Designing a nanobody against an IrrE N-terminal-like protein

The target is an IrrE N-terminal-like domain-containing protein from Actinomycetes, and the sequence used may be just one domain of it.

Target sequence: MSSPLLKLPVNTIRQNANEMAREILDEFWPERFLPVDPVQIARDMGVEVFSAELGNDVFGLIYGTPGGAEIYIDRDQPPNRYRFSVAHELGHYVEHSERPGPAAEMDYVDRRSDEDRGSPEEVYANQFAGALLMPEKELRAERARGLNDVQLARLFGVSLSALQYRLQLLGA

The binder is a nanobody of 114 residues, with three variable loops, CDR1 to CDR3, on a supporting framework.

Starting design: QVQLVESGGGLVQAGGSLRLSCAASGSTEGAKDRGWYRQAPGKQRELVAAILISDIIVYADSVKGRFTLSRDNAKNTVYLQMNSLKPEDTAVYYCNVKGSAEYWGQGTQVTVSS

Co-folded model of the target and the binder:
């Protein structure tokens, strides 16, 4: 089955990912405490999260199960990258949940060497992860309080480069 | 419908080896992972080793380097070779297959004496 995302402009894919991240936060993280905990959100959605040594190339994977899905994340990542990897795989889950068919048909293996980083699915998953971990309202509020980029990255539990990319996208 | 039959458990001295087998009867078409979990008395069930999608094999930290997971597709069987066994490996070991449905074996006892 070909991806329904292949027929969408990139800006639409990003807007859809942003909206889904907002909906997930509203439902599963309504108090908006920082940093956002993607592992807890995944578990509350029926998605199990495991840490394991996945080898030298795989940073994460996800596949559907009768009860929801299982995420495996490579444990040899710094904590902020680990958190982003969880959010990324959860992005695949929520995107796939909008497709017809059983959840058990979903699987993704995300490799560090993957040359398909620009694929629609990867664009969606990366945008979702950024929006989930760095929600726009909270990010703008903390910037207005005077926090610099390094302080924001620490507060939101993300890398400096991820934070700076998010700020660029938001025009902040 | 799938039934999982474990074998190879037993009593062994520390430093010894055991090989667990899990034969599946019926079709495992659509299986996403196959592997082994274990549960020691008073503890939660934990993953020991599994073959995941794309043939990625994972191990719990506590068994890495000592246990080896393999499979024989012709026999529809997954094996867990357990070397350098320690008393803390004592547990009931359960075979598991996940896909469109989830199946568990009845478990096989492994006891490692000092």
């Amino acid at each position: 089955m070909s991806s329904p995302l292949l027929k969408l402009p990139v800006n639409t894919i990003r807007q859809n990912a942003n909206e889904m991240a907002r909906e997930i936060l509203d439902e599963f993280w309504p108090e908006r405490f920082l940093p956002v905990d993607p592992v807890q959100i995944a578990r509350d959605m029926g998605v199990e999260v495991f840490s394991a040594e996945l080898g030298n190339d795989v940073f994460g994977l996800i596949y559907g199960t009768p009860g929801g899905a299982e995420i495996y994340i490579d444990r040899d990542q710094p904590p902020n990258r680990y958190r982003f990897s969880v959010a990324h795989e959860l992005g695949h889950y929520v995107e796939h949940s909008e497709r017809p068919g059983p959840a058990a048909e979903m699987d993704y293996v995300d490799r560090r060497s993957d040359e398909d980083r620009g694929s629609p699915e990867e664009v969606y998953a990366n945008q979702f992860a950024g929006a989930l971990l760095m929600p726009e309202k909270e990010l703008r509020a903390e910037r207005a309080r005077g926090l610099n980029d390094v302080q924001l990255a620490r507060l939101f539990g993300v890398s400096l480069s991820a934070l700076q990319y998010r700020l660029q996208l938001l025009g902040a | 419908q799938v039934q999982l039959v474990e074998s190879g458990g037993g009593l062994v001295q520390a430093g010894g080896s055991l090989r667990l087998s899990c034969a599946a009867s019926g079709s495992t078409e659509g299986a996403k992972d196959r592997g082994w979990y274990r549960q020691a008395p008073g503890k939660q069930r934990e993953l020991v080793a599994a073959i995941l999608i794309s043939d990625i094999i994972v191990y719990a930290d506590s068994v890495k380097g000592r246990f080896t997971l393999s499979r024989d597709n012709a026999k529809n069987t997954v094996y867990l070779q357990m070397n350098s066994l320690k008393p803390e490996d004592t547990a009931v070991y359960y075979c598991n297959v996940k896909g469109s449905a989830e199946y568990w074996g009845q478990g096989t006892q492994v006891t490692v004496s000092s």

Residues are numbered sequentially along each chain, not by an antibody scheme. The site on the target is built largely from strand residues, including Ala52, Leu61 to Gly64, Glu70, Tyr72 and Asp107 to Val109, together with nearby loop residues and the helical Ala104 and Glu105. Every structure and outcome here is a computer prediction, not a laboratory measurement. Each mutant is made from, and compared with, the best design so far, which at first is the starting design.

1. The first mutant has phenylalanine in place of Leu52 and asparagine in place of Val58, both in CDR2. Leu52 rests against the target's Leu61 and Tyr72, and the binder's Val58 against the target's Ala52. Computed binding goes down, and the starting design is kept. The mutant cannot be placed reliably on the target. A bulkier ring or a polar amide may suit these nonpolar contacts poorly, but the two effects cannot be separated.

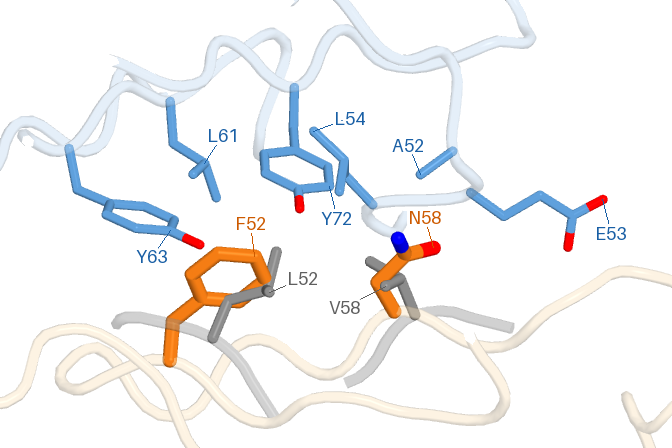
Phe52 and Asn58 near the target's Ala52, Leu61 and Tyr72, with old side chains in gray, new ones in orange and target residues in blue. The close-ups each come from a single predicted structure, whose polar contacts are dashed; the description keeps to bonds found in a majority of the models.

2. Glycine goes in place of Lys32 in CDR1, and proline in place of Gly99 in CDR3. Lys32 lies against the target's Tyr63, hydrogen-bonds to the Ala104 backbone and forms a salt bridge with Asp107; Gly99 only grazes Thr65, Pro66 and Ala104. Computed binding falls, and the mutant is dropped. Its position on the target is uncertain. Glycine cannot supply the lysine's side-chain contacts, and proline may also distort CDR3.

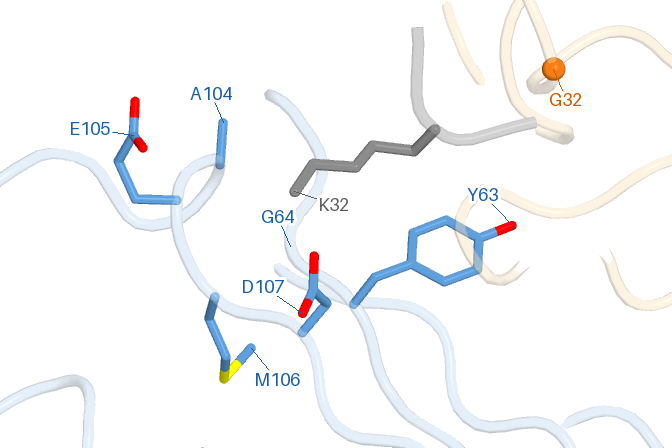
Glycine in place of Lys32, overlaid on the earlier pose, near the target's Tyr63, Ala104 and Asp107.

3. In CDR3, arginine stands in place of Lys98 and lysine in place of Glu102. Lys98 forms a salt bridge with the target's Glu70, while Glu102 just brushes Pro66. The pair sends computed binding down and is discarded. No dependable arrangement of the complex emerges. Arginine keeps the positive charge, so its different shape, or the charge reversal at 102, may be responsible.

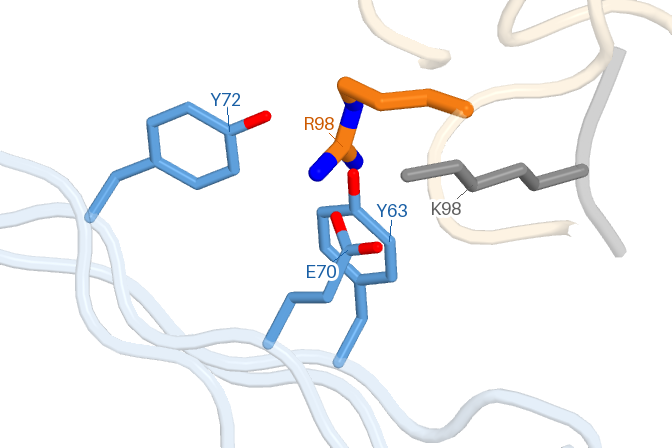
Arginine in place of Lys98, overlaid on the earlier pose, near the target's Tyr63, Glu70 and Tyr72.

4. This mutant has arginine in place of Ser54, a CDR2 residue in only faint contact with the target's Val109 and Arg111. Computed binding goes up, and the mutant becomes the best design so far. Arg54 forms a salt bridge with the target's Asp107 and lies against Val109. The gain probably comes from a side chain long enough to cover the valine and bring a positive charge to the aspartate.

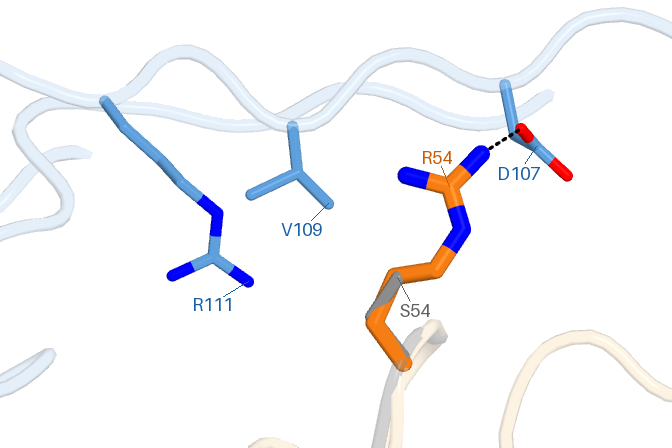
Arginine in place of Ser54, with the target's Asp107, Val109 and Arg111.

5. Next come phenylalanine in place of Ile53 and leucine in place of Ile56, both in CDR2. Ile53 nestles among the target's Leu61, Tyr63, Asp107 and Val109, and Ile56 meets the target's Val58, Leu61 and Val109. Computed binding drops sharply, so neither is kept. The prediction leaves the binder's placement unresolved. Both new residues are hydrophobic, which suggests that shape matters at one or both positions.

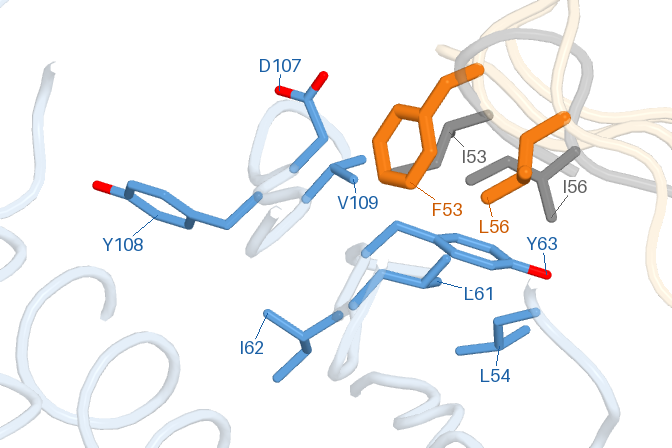
Phe53 and Leu56 in place of the isoleucines, near the target's Leu61, Tyr63 and Val109.

6. Asparagine is put in place of Gly30, a CDR1 residue with no consistent contact with the target. Computed binding stays about level, and the glycine remains. Asn30 makes no lasting contact either, which probably explains the lack of effect.

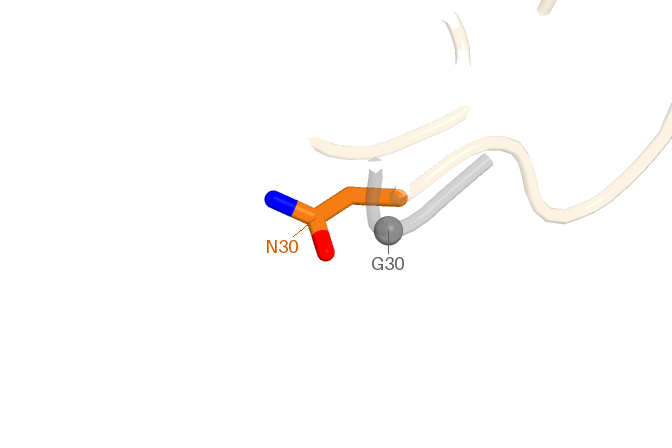
Asparagine in place of Gly30, with no target residue near enough to draw.

7. Proline is tried in place of Arg54, which pairs with the target's Asp107 and covers Val109. Computed binding goes down steeply, and the arginine stays. The complex has no trustworthy predicted arrangement. Proline cannot form the salt bridge, but neither could the original serine, so its rigid ring may also disturb CDR2.

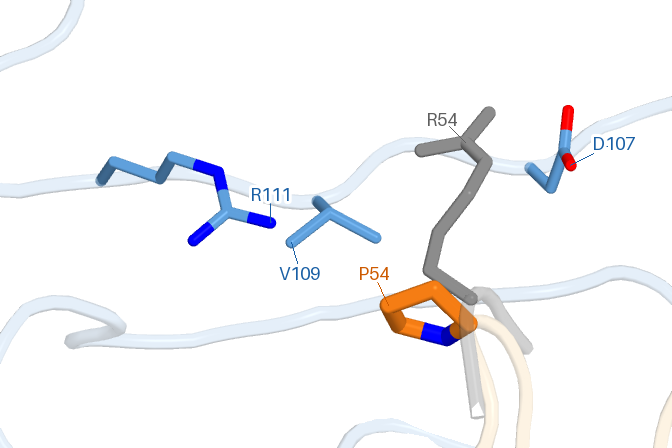
Proline in place of Arg54, near the target's Asp107, Val109 and Arg111.

8. Here arginine is in place of Lys32 and valine in place of Gly99. Lys32 engages the target's Tyr63, Asp107 and Ala104 backbone, while Gly99 skims Gly64, Thr65 and Pro66. Computed binding hardly moves, and the mutant is not adopted. Arg32 keeps the Tyr63 contact and hydrogen-bonds to the backbone of Gly64, Ala104 and Met106, but lacks the salt bridge. Val99 grazes Pro66, and the binder's Leu52 and Lys98 gain contacts with Tyr63 and Thr65, respectively. The gains and the loss may roughly cancel.

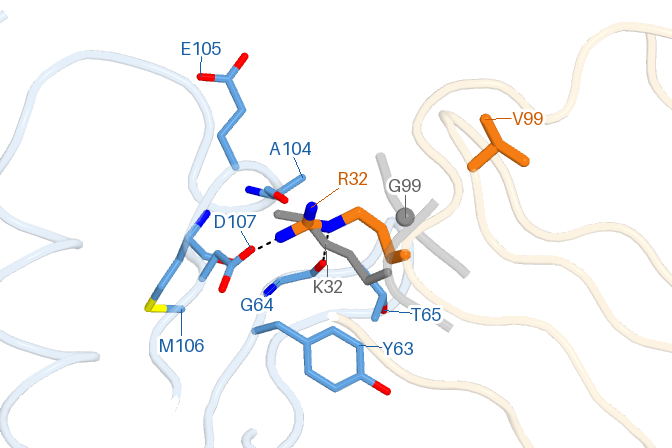
Arg32 and Val99 in place of lysine and glycine, near the target's Tyr63, Gly64, Ala104, Met106 and Asp107.

9. The only replacement is glycine in place of Leu52, which sits against the target's Leu61 and Tyr72. A large fall in computed binding follows, and the leucine is retained. The mutant has no well-defined placement. Removing the side chain probably leaves a gap in the hydrophobic contact and may loosen the loop.

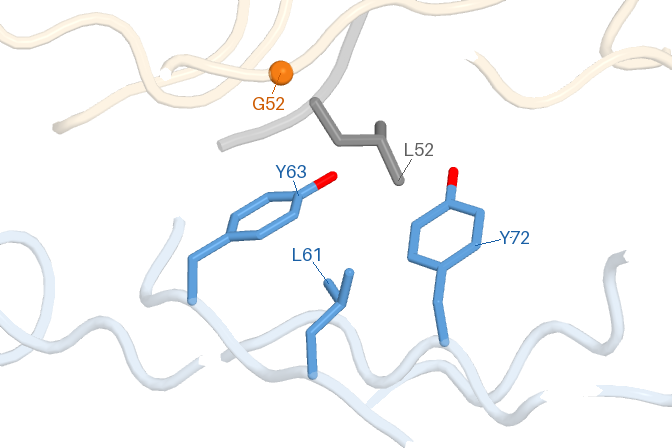
Glycine in place of Leu52, overlaid on the earlier pose, near the target's Leu61, Tyr63 and Tyr72.

10. Leucine in place of Ile56 is combined with threonine in place of the binder's Val58. The isoleucine touches the target's Val58, Leu61 and Val109, and the valine touches Ala52. Computed binding goes far down, and both are rejected. How the mutant would sit is unclear. Leu56 also appears in mutant 5, which makes it suspect, though threonine's hydroxyl could also be unwelcome at a nonpolar contact.

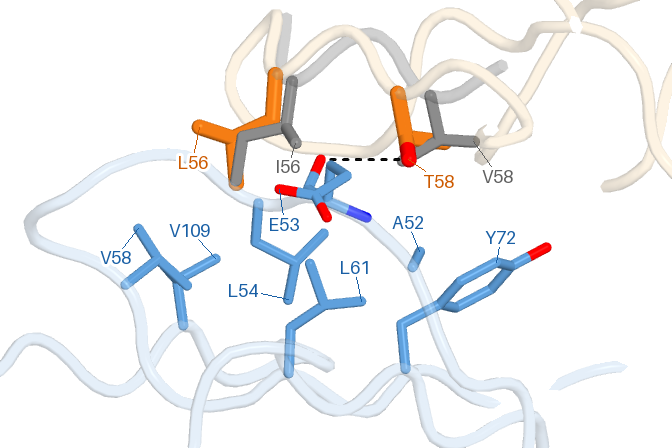
Leu56 and Thr58 in place of isoleucine and valine, near the target's Ala52, Val58, Leu61 and Val109.

11. Isoleucine goes in place of Asp33 in CDR1. The aspartate touches and hydrogen-bonds to the target's Tyr63, and lies close to the similarly charged Glu70. Computed binding is essentially unchanged, so the replacement is not carried forward. Ile33 touches Tyr63 without the hydrogen bond, while the binder's Lys32 loses its packing against Tyr63 and Lys98 its packing against Glu70. These losses may offset any relief from charge repulsion.

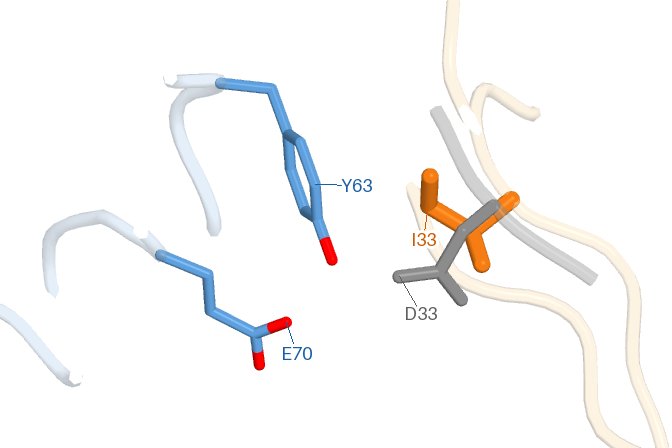
Isoleucine in place of Asp33, with the target's Tyr63 and Glu70.

12. This mutant has serine in place of Asp33 and proline in place of Ile57. Asp33 hydrogen-bonds to the target's Tyr63 near Glu70, and Ile57, in CDR2, only brushes Glu53. Computed binding goes up greatly, making this the best design so far. Ser33 lies against Tyr63, Pro57 still just brushes Glu53, and the binder's Lys32 loses its hydrogen bond to Ala104. The contacts alone do not explain so large a gain. Serine may remove the repulsion without isoleucine's bulk, and proline may stiffen CDR2 helpfully, but neither is tested alone.

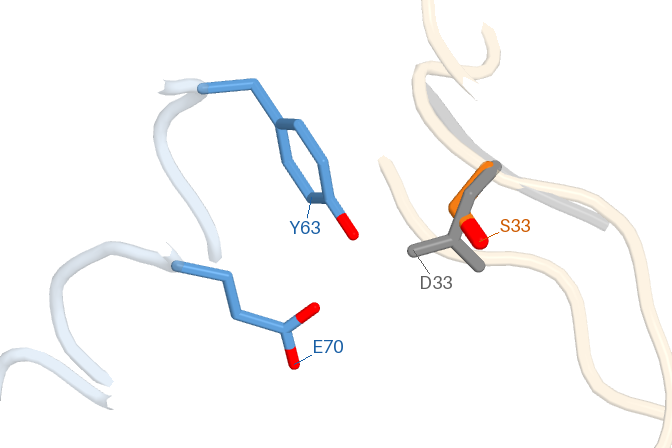
Serine in place of Asp33, with the target's Tyr63 and Glu70.

13. Phenylalanine stands in place of Lys32 and glycine in place of Ala101 in CDR3. Lys32 now rests on the target's Tyr63 and pairs with Asp107, while Ala101 lightly touches Pro66. Computed binding drops a long way, and the mutant is set aside. Its placement is in doubt. Phenylalanine cannot pair with the aspartate, and glycine may make CDR3 more mobile.

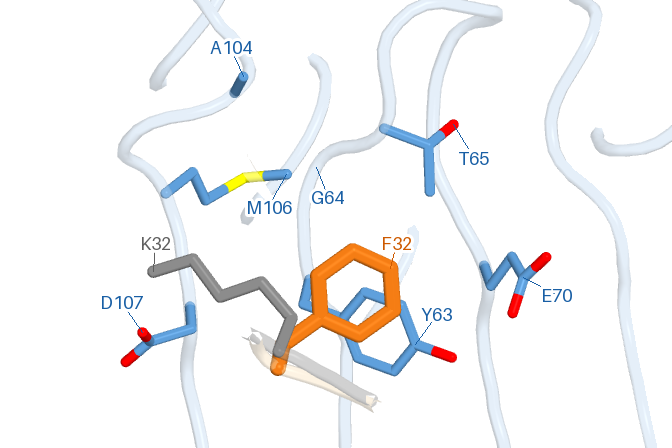
Phenylalanine in place of Lys32, overlaid on the earlier pose, near the target's Tyr63 and Asp107.

14. Phenylalanine in place of Lys32 now accompanies glycine in place of Arg54. Both old residues form salt bridges with the target's Asp107, and they touch Tyr63 and Val109, respectively. The result is a steep decline in computed binding, and neither replacement is kept. No reliable complex is predicted. Depriving Asp107 of both positive partners is a plausible cause.

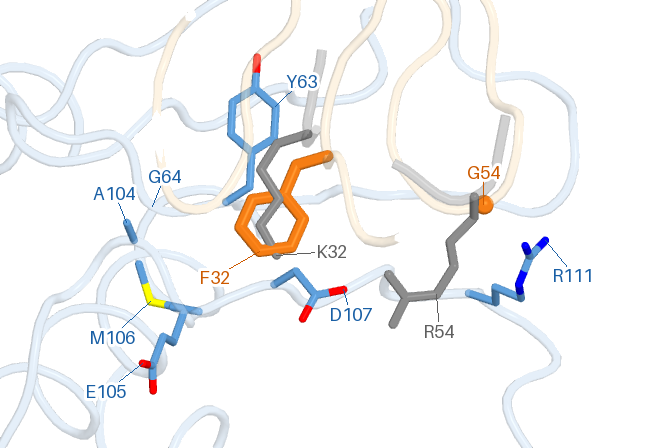
Phe32 and Gly54 in place of lysine and arginine, near the target's Tyr63 and Asp107.

15. Phenylalanine is put in place of Ile56, which contacts the target's Val58, Leu61 and Val109. Computed binding goes down heavily, and the isoleucine stays. Phe56 still reaches both valines but no longer Leu61. The flat ring apparently fits this patch less well than isoleucine's branched chain.

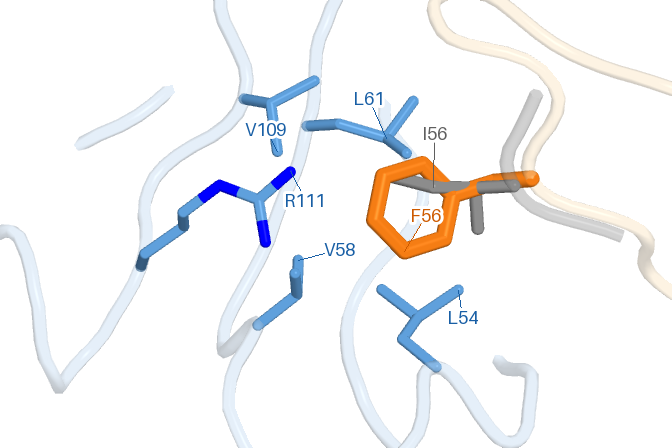
Phenylalanine in place of Ile56, with the target's Val58, Leu61 and Val109.

16. The replacements are leucine in place of Lys32 and histidine in place of Arg54, the residues that pair with the target's Asp107 and touch Tyr63 and Val109. Computed binding falls markedly, and the mutant is discarded. Leu32 contacts Tyr63 and Glu105, while His54 hydrogen-bonds to Asp107 and meets Val109. Packing survives but the salt bridges do not, suggesting that charge matters around Asp107.

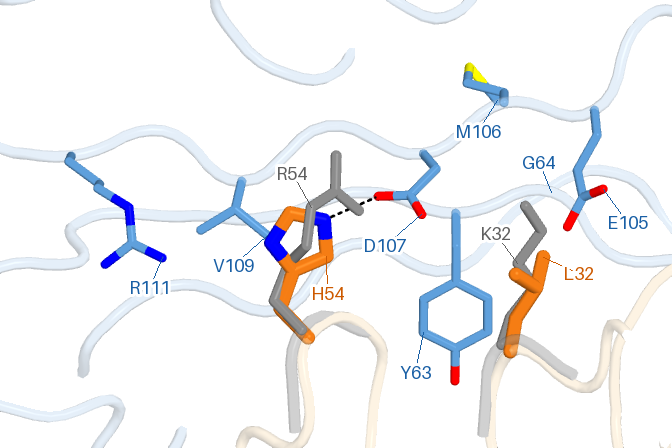
Leu32 and His54 in place of lysine and arginine, near the target's Tyr63, Glu105, Asp107 and Val109.

17. Arginine goes in place of Ile53 and serine in place of Arg54. Ile53 fits among the target's Leu61, Tyr63, Asp107 and Val109, and Arg54 engages the last two. Computed binding goes down by a wide margin, and both old residues stay. The mutant cannot be positioned with confidence. Serine undoes the replacement favored in mutant 4, and Arg53 probably brings too much length and charge to a mostly nonpolar spot.

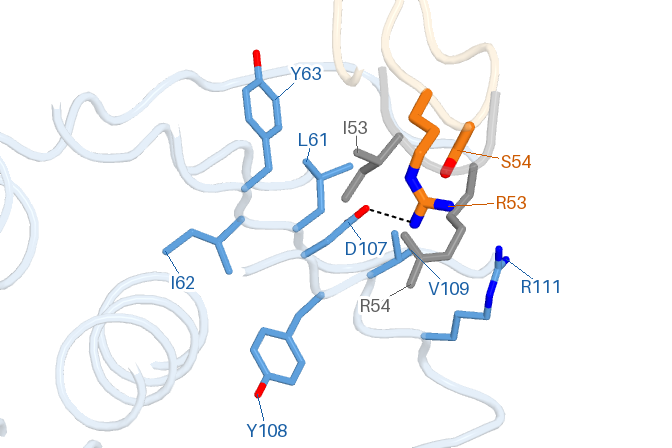
Arg53 and Ser54 in place of isoleucine and arginine, near the target's Leu61, Tyr63, Asp107 and Val109.

The best design overall is mutant 12, which carries Ser33, Arg54 and Pro57. Its computed binding is far above that of the starting design, and its interface is predicted with confidence.

Final design: QVQLVESGGGLVQAGGSLRLSCAASGSTEGAKSRGWYRQAPGKQRELVAAILIRDIPVYADSVKGRFTLSRDNAKNTVYLQMNSLKPEDTAVYYCNVKGSAEYWGQGTQVTVSS

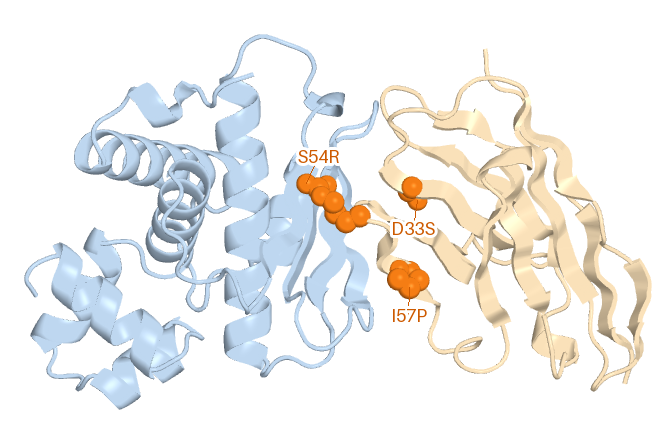
The final complex, with the target in pale blue, the binder in pale orange and side chains that differ from the start as orange spheres.

For this target, the predictions favor a closely fitted aliphatic center in CDR2: Leu52 against the target's Leu61 and Tyr72, Ile53 among Leu61, Tyr63 and Val109, and Ile56 against Val58, Leu61 and Val109. The binder's Val58 and framework Leu47 extend the cover over Tyr72. Around this center they favor long, positive side chains facing acidic ones, with Lys32 and Arg54 at the target's Asp107 and Lys98 at Glu70. Framework salt bridges from Asp61 to the target's Arg75 and from Lys64 to Glu53 are also present, though untested. A small, uncharged serine at 33 and a proline at 57 are favored as a pair.

The predictions argue most clearly against glycine at 52, phenylalanine at 56 and proline at 54, each tried alone. Paired replacements also counsel against removing the positive charges near the target's Asp107, or changing the shape or polarity of the aliphatic residues in CDR2.